# A nanobody against a PhnB-like domain-containing protein

The target was a PhnB-like domain-containing protein: MKVRPYLTFNGQCQEAIDLYSNAFRTKASLIMRFSDLPENPKMVIPDSQKDWILQATIPFGDDYMRLSDCGGDHPLNEVPTERIAINVECSVEEVEYAFAVLSEEGEVGISLQETFFSPCHGVVFDKFGVMWNFVAQ

The starting nanobody, numbered sequentially along its chain, was: EVQLVESGGGVVQPGGSLRLSCAASGSISSNDLVAWYRQAPGKQRELVALITRYDRTDSADSVKGRFTISRVNAKDTVYLQMNSLRPEDTALYYCYMIKTGDSRGSKYWGQGTLVTVSS

All structures and outcomes here came from computation, and none was measured at the bench.

## The binder's CDR loops

The first design put S103G/R104K/K107R into CDR3 and was predicted to be a poorer binder than the starting nanobody. It removed a serine side chain and exchanged two basic residues while keeping their charge. Neither molecule could be placed reliably on the target, so no contacts explained the drop, and the start remained the running best.

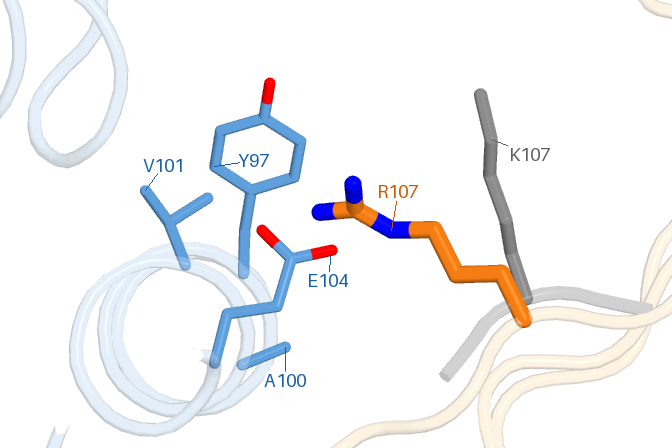
K107R near target Tyr97, Ala100, Val101 and Glu104, with the old binder laid onto the new pose, the old side chain gray, the new one orange and target residues blue. Here and below, any dashes link polar atoms that lie close in one sampled model; the description keeps to bonds found in a majority of the models.

Introducing L33R/R56P/G105K was predicted to lower binding. It added positive charges to CDR1 and CDR3 and replaced a CDR2 arginine with a backbone-constraining proline. The binding mode stayed uncertain, leaving the cause open.

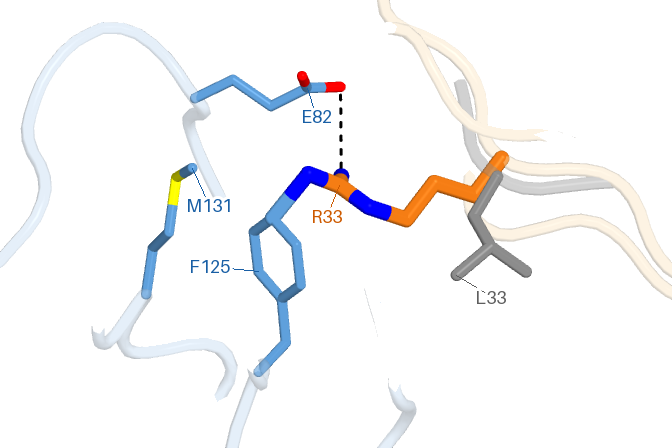
L33R near target Glu82, Phe125 and Met131, with the old binder laid onto the new pose.

R56K, placed alone in the running best, shifted computed binding unfavorably. Lysine kept the charge but lacked arginine's broad, flat guanidinium group. That suggested more than charge mattered at this CDR2 position, although there was no dependable pose to show why.

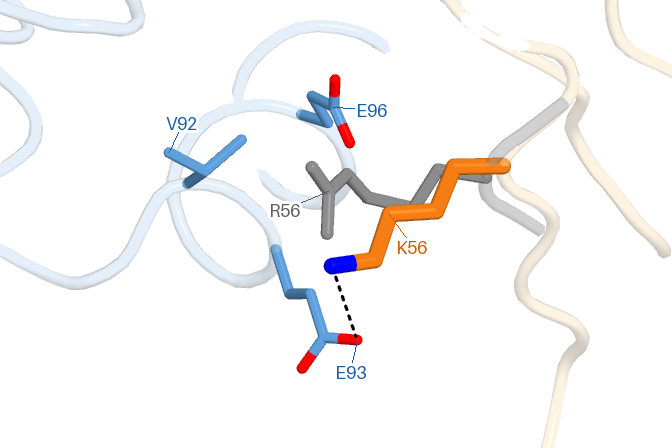
R56K beside target Val92, Glu93 and Glu96.

What R53K/T100N did to this binder was raise its predicted affinity greatly. The nanobody now took up a well-defined pose, with its CDR2 Lys53 forming a salt bridge to target Glu114 and its CDR3 Asn100 hydrogen-bonding to target Ser111. Two polar anchors on the same target loop may have fixed the orientation, but neither mutation was tested alone. Both were carried forward in the new running best.

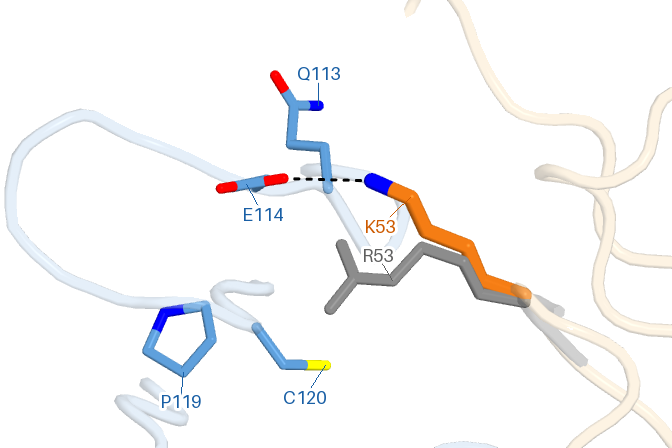
R53K beside target Gln113, Glu114, Pro119 and Cys120.

For modelled binding, L50F/K99L/R104N was very harmful. In the running best, binder Leu50 had rested against target Glu96 and Tyr97, binder Lys99 had grazed target Ser111, and binder Arg104 had made a salt bridge with target Glu107. The variant had no reliable pose. The phenyl ring may have crowded the target helix, and asparagine could not supply arginine's charge, but these effects could not be separated.

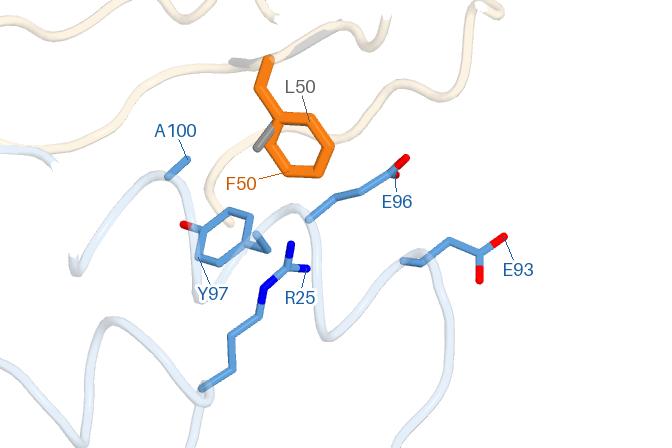
L50F near target Glu96, Tyr97 and Ala100, with the variant laid onto the earlier design's pose.

In this binder, S59G/I98M sharply reduced predicted binding. Binder Ile98 had nestled against target Phe99 and Val108, while binder Ser59 had only brushed target Arg25 and Tyr97. The defined pose was again lost. A flexible methionine may have filled the hydrophobic patch less well than a branched isoleucine, or glycine may have loosened CDR2.

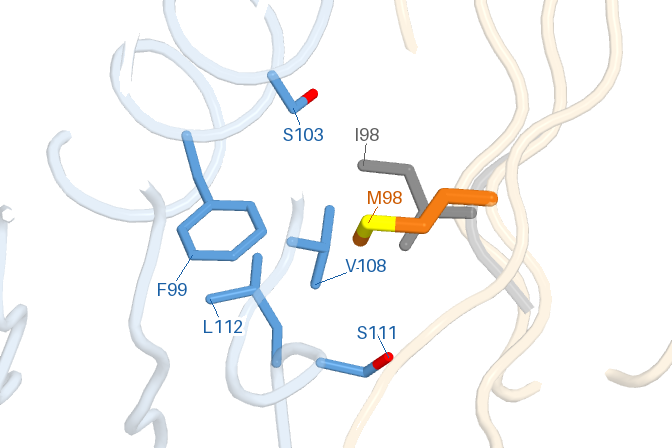
I98M among target Phe99, Ser103, Val108, Ser111 and Leu112.

## Binder position 58 and target Arg25

D58N gave what was predicted to be a better binder than the running best. Binder Asp58 had formed a salt bridge with target Arg25 and lain against target Tyr97. Asparagine gave up the bridge, kept the tyrosine contact, and both touched and hydrogen-bonded to target Glu93. The position thus sat between opposite charges, and a neutral amide plausibly avoided repulsion from the glutamate. D58N was kept.

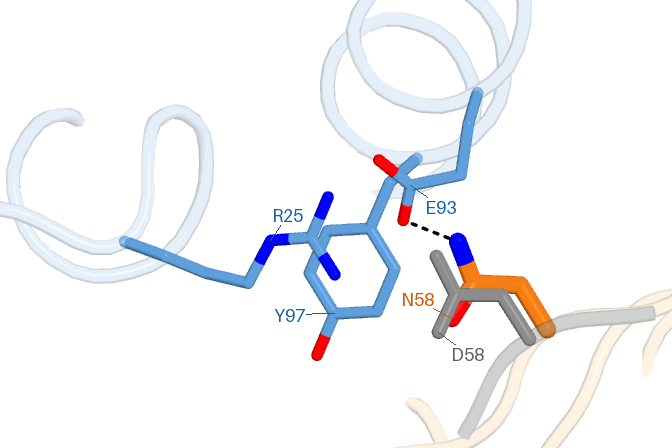
D58N beside target Arg25, Glu93 and Tyr97.

Introducing N58K was expected to lower binding steeply. Binder Asn58's contacts with target Glu93 and Tyr97 gave way to a complex with no settled orientation. Lysine might have paired with that glutamate, but its length and its charge so near target Arg25 probably counted against it.

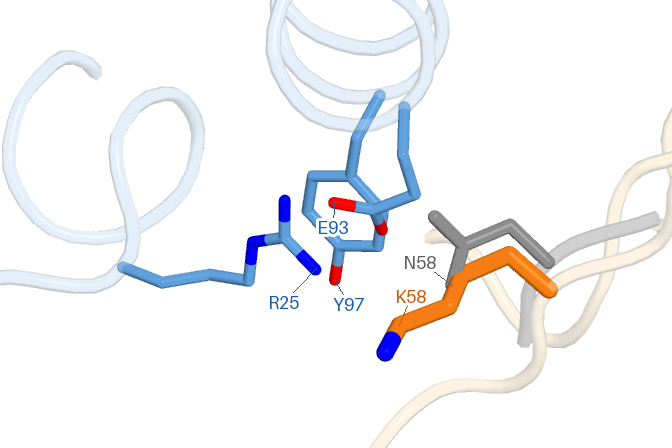
N58K with target Arg25, Glu93 and Tyr97.

## CDR2 and its neighbours, from target Glu96 to Glu114

V34M/T52A/S103G, placed in the running best, shifted predicted binding favorably. Binder residue 34 made no consistent target contact as either valine or methionine. Binder Ala52 stayed against target Glu96 but lost threonine's hydrogen bond to it. In CDR3, Gly103 lightly touched target Ile110 as well as Gly109, and the neighbouring Arg104 gained packing against target Gly109. Binder Asn58, meanwhile, let go of target Glu93.

Smaller side chains may have let the loops settle closer, but the contacts did not clearly explain the gain. All three mutations passed into the new running best.

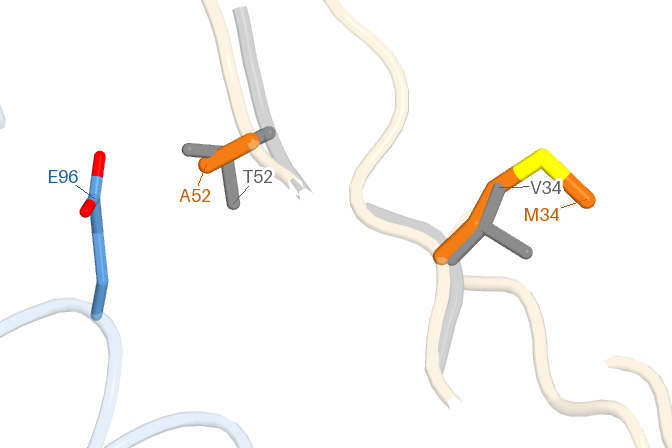
T52A and V34M, shown with target Glu96.

The effect of K53S/Y54R/N58D was a large fall in computed affinity. Target Glu114 had been held by a salt bridge from binder Lys53 and a hydrogen bond from binder Tyr54. Both vanished, with the new serine only grazing target Glu96 and the new arginine hardly reaching Glu114. Binder Asp58 turned the hydrogen bond that Asn58 by then made with target Arg25 into a salt bridge, but binder Ser59 lost its backbone hydrogen bond to that arginine. The new bridge apparently could not repay these losses.

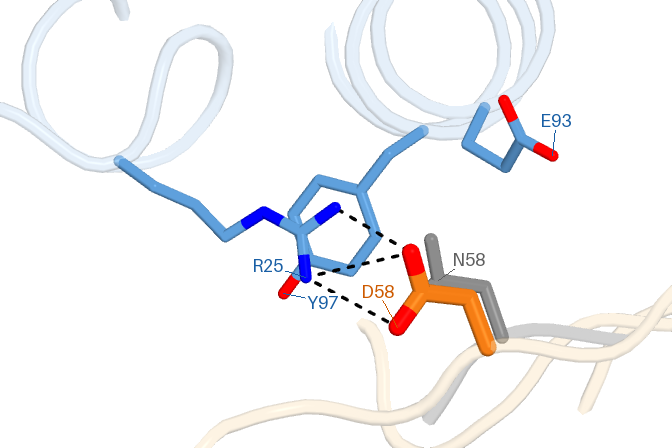
N58D beside target Arg25, Glu93 and Tyr97.

For predicted binding, L33I/A52K/R56V was severely harmful. Binder Leu33 had packed against target Ala100 and binder Ala52 against target Glu96, while binder Arg56 had lain along target Val92 and formed a salt bridge with Glu96. No trustworthy pose remained. Valine had neither the reach nor the charge of arginine, and lysine, though complementary to the glutamate, may have been too large for position 52.

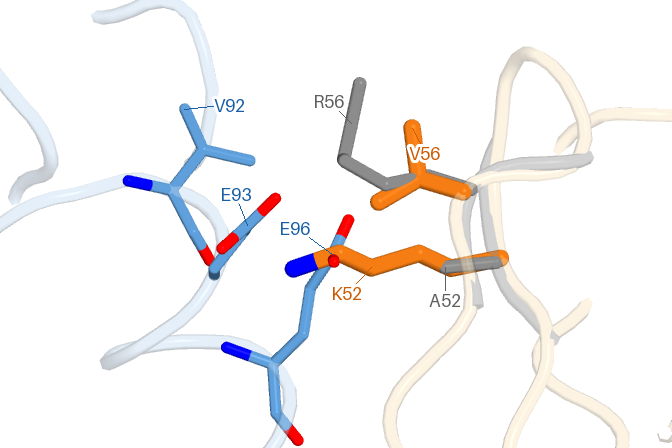
R56V and A52K near target Val92, Glu93 and Glu96, with the variant laid onto the earlier design's pose.

In this binder, R56K/N58I/N100E greatly reduced modelled binding. Binder Lys56 preserved the salt bridge to target Glu96 but lost arginine's packing against it and target Val92, consistent with the earlier result for R56K alone. Binder Ile58 lay against target Glu93 and Tyr97, and the hydrogen bonds from binder positions 58 and 59 to target Arg25 disappeared.

Binder Asn100 had been hydrogen-bonding to the backbone of target Leu112, whereas glutamate, whose side chain lacked a donor, merely skimmed that loop. Binder Lys64 was no longer close to the like charge of target Arg25, but any relief seemed too small to compensate.

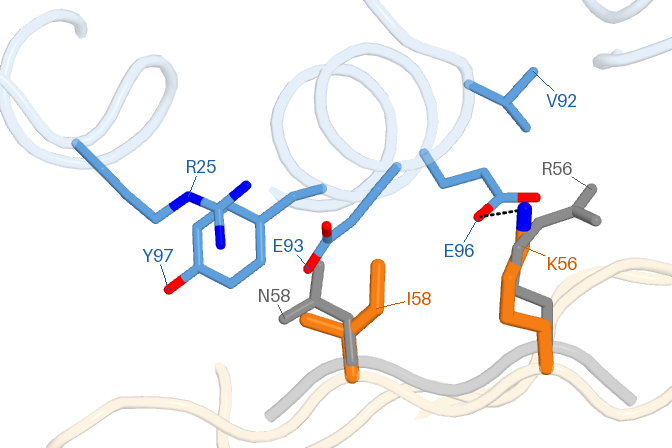
N58I and R56K with target Arg25, Val92, Glu93, Glu96 and Tyr97.

Y54F/S59G/G103I gave what was expected to be a poorer binder than the running best. Without its hydroxyl, binder residue 54 lost the hydrogen bond to target Glu114 and made no lasting contact. Binder Gly59 lost the backbone bond to target Arg25, and binder Asn58 switched its hydrogen bond from that arginine to target Glu93. Binder Arg56 also slipped off target Val92, while binder Ile103 added only a glancing contact with target Ser111. The lost polar contacts offered a plausible explanation.

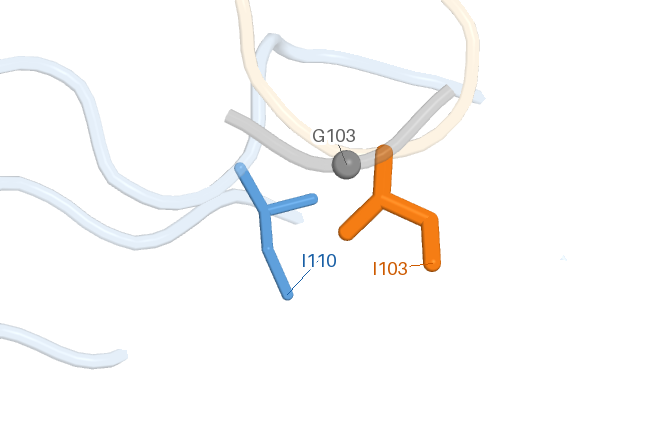
G103I beside target Ile110.

Introducing K53L/K99R was predicted to lower binding by a wide margin. Binder Leu53 traded the salt bridge with target Glu114 for faint contacts with it and with target Glu96 and Pro119. Binder Arg99 brushed target Ser111 just as lysine had. Binder Asn58 again turned to target Glu93, and both it and binder Ser59 released target Arg25. The broken salt bridge was the likelier culprit, though K53L was never tested alone.

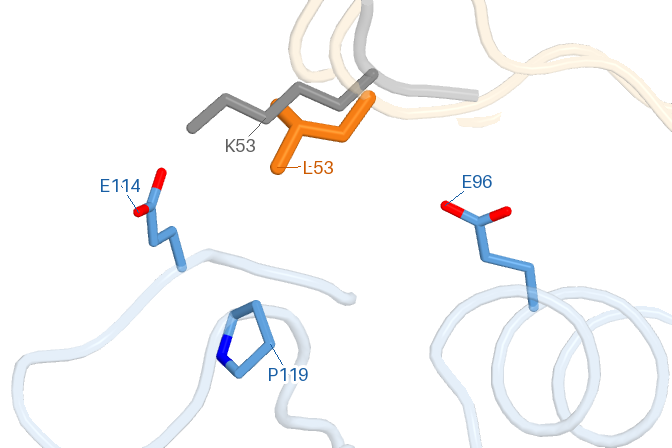
K53L near target Glu96, Glu114 and Pro119.

Y54W/N58S, placed in the running best, shifted computed binding very unfavorably. Binder Trp54 found no stable contact to replace tyrosine's hydrogen bond with target Glu114. Binder Ser58 hydrogen-bonded to target Glu93 but lost asparagine's contacts with target Arg25 and Tyr97, and binder Ser59 lost its backbone bond too. Tryptophan probably could not put a donor where the hydroxyl had been, and serine may have been too short.

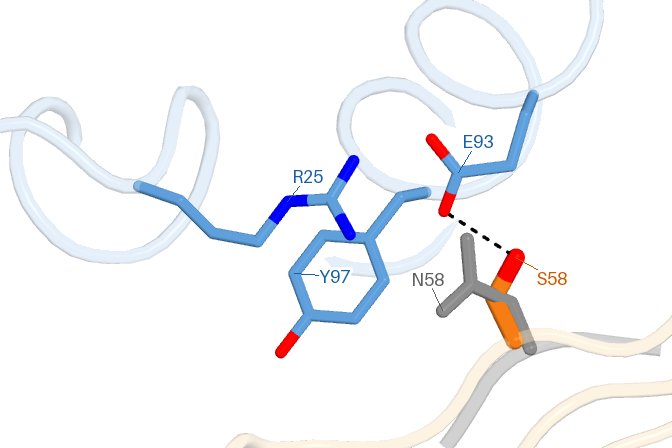
N58S beside target Arg25, Glu93 and Tyr97.

## The interface as a whole

The best design overall carried V34M/T52A/R53K/D58N/T100N/S103G. It had a confidently modelled interface and was predicted to bind far better than the start.

Its sequence was: EVQLVESGGGVVQPGGSLRLSCAASGSISSNDLMAWYRQAPGKQRELVALIAKYDRTNSADSVKGRFTISRVNAKDTVYLQMNSLRPEDTALYYCYMIKNGDGRGSKYWGQGTLVTVSS

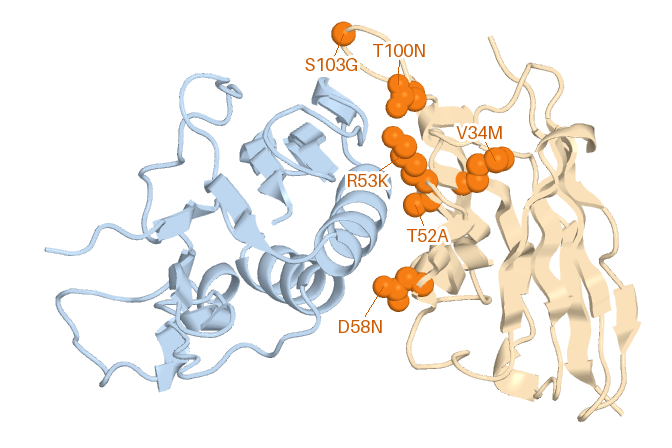
The final complex, with the target pale blue, the binder pale orange and side chains that differ from the start as orange spheres.

The predictions favored a binder that met this acidic surface with precisely placed basic side chains: Lys53 at target Glu114, Arg56 at target Glu96, and Arg104 at target Glu82 and Glu107. Aliphatic side chains supplied packing, with binder Leu33, Leu47 and Leu50 on the target helix and binder Ile98 against target Phe99 and Val108. Binder Tyr37, Arg45, Tyr96, Lys107 and Trp109 surrounded the end of that helix near target Glu104, although their roles went largely untested.

For hydrogen bonds, the predictions favored binder Tyr54 toward target Glu114, Asn100 toward the target's Leu112 backbone, and Ser59 with its backbone toward target Arg25. The clearest preferences, each isolated by a single mutation, were arginine over lysine at binder position 56 and neutral asparagine over aspartate or lysine at 58. Less certainly, because the mutations came in groups, the predictions argued against uncharged residues at binder position 53, loss of the tyrosine hydroxyl at 54, glycine at 59, a long side chain at 52, and reshaping the aliphatic residues at 33, 50 and 98.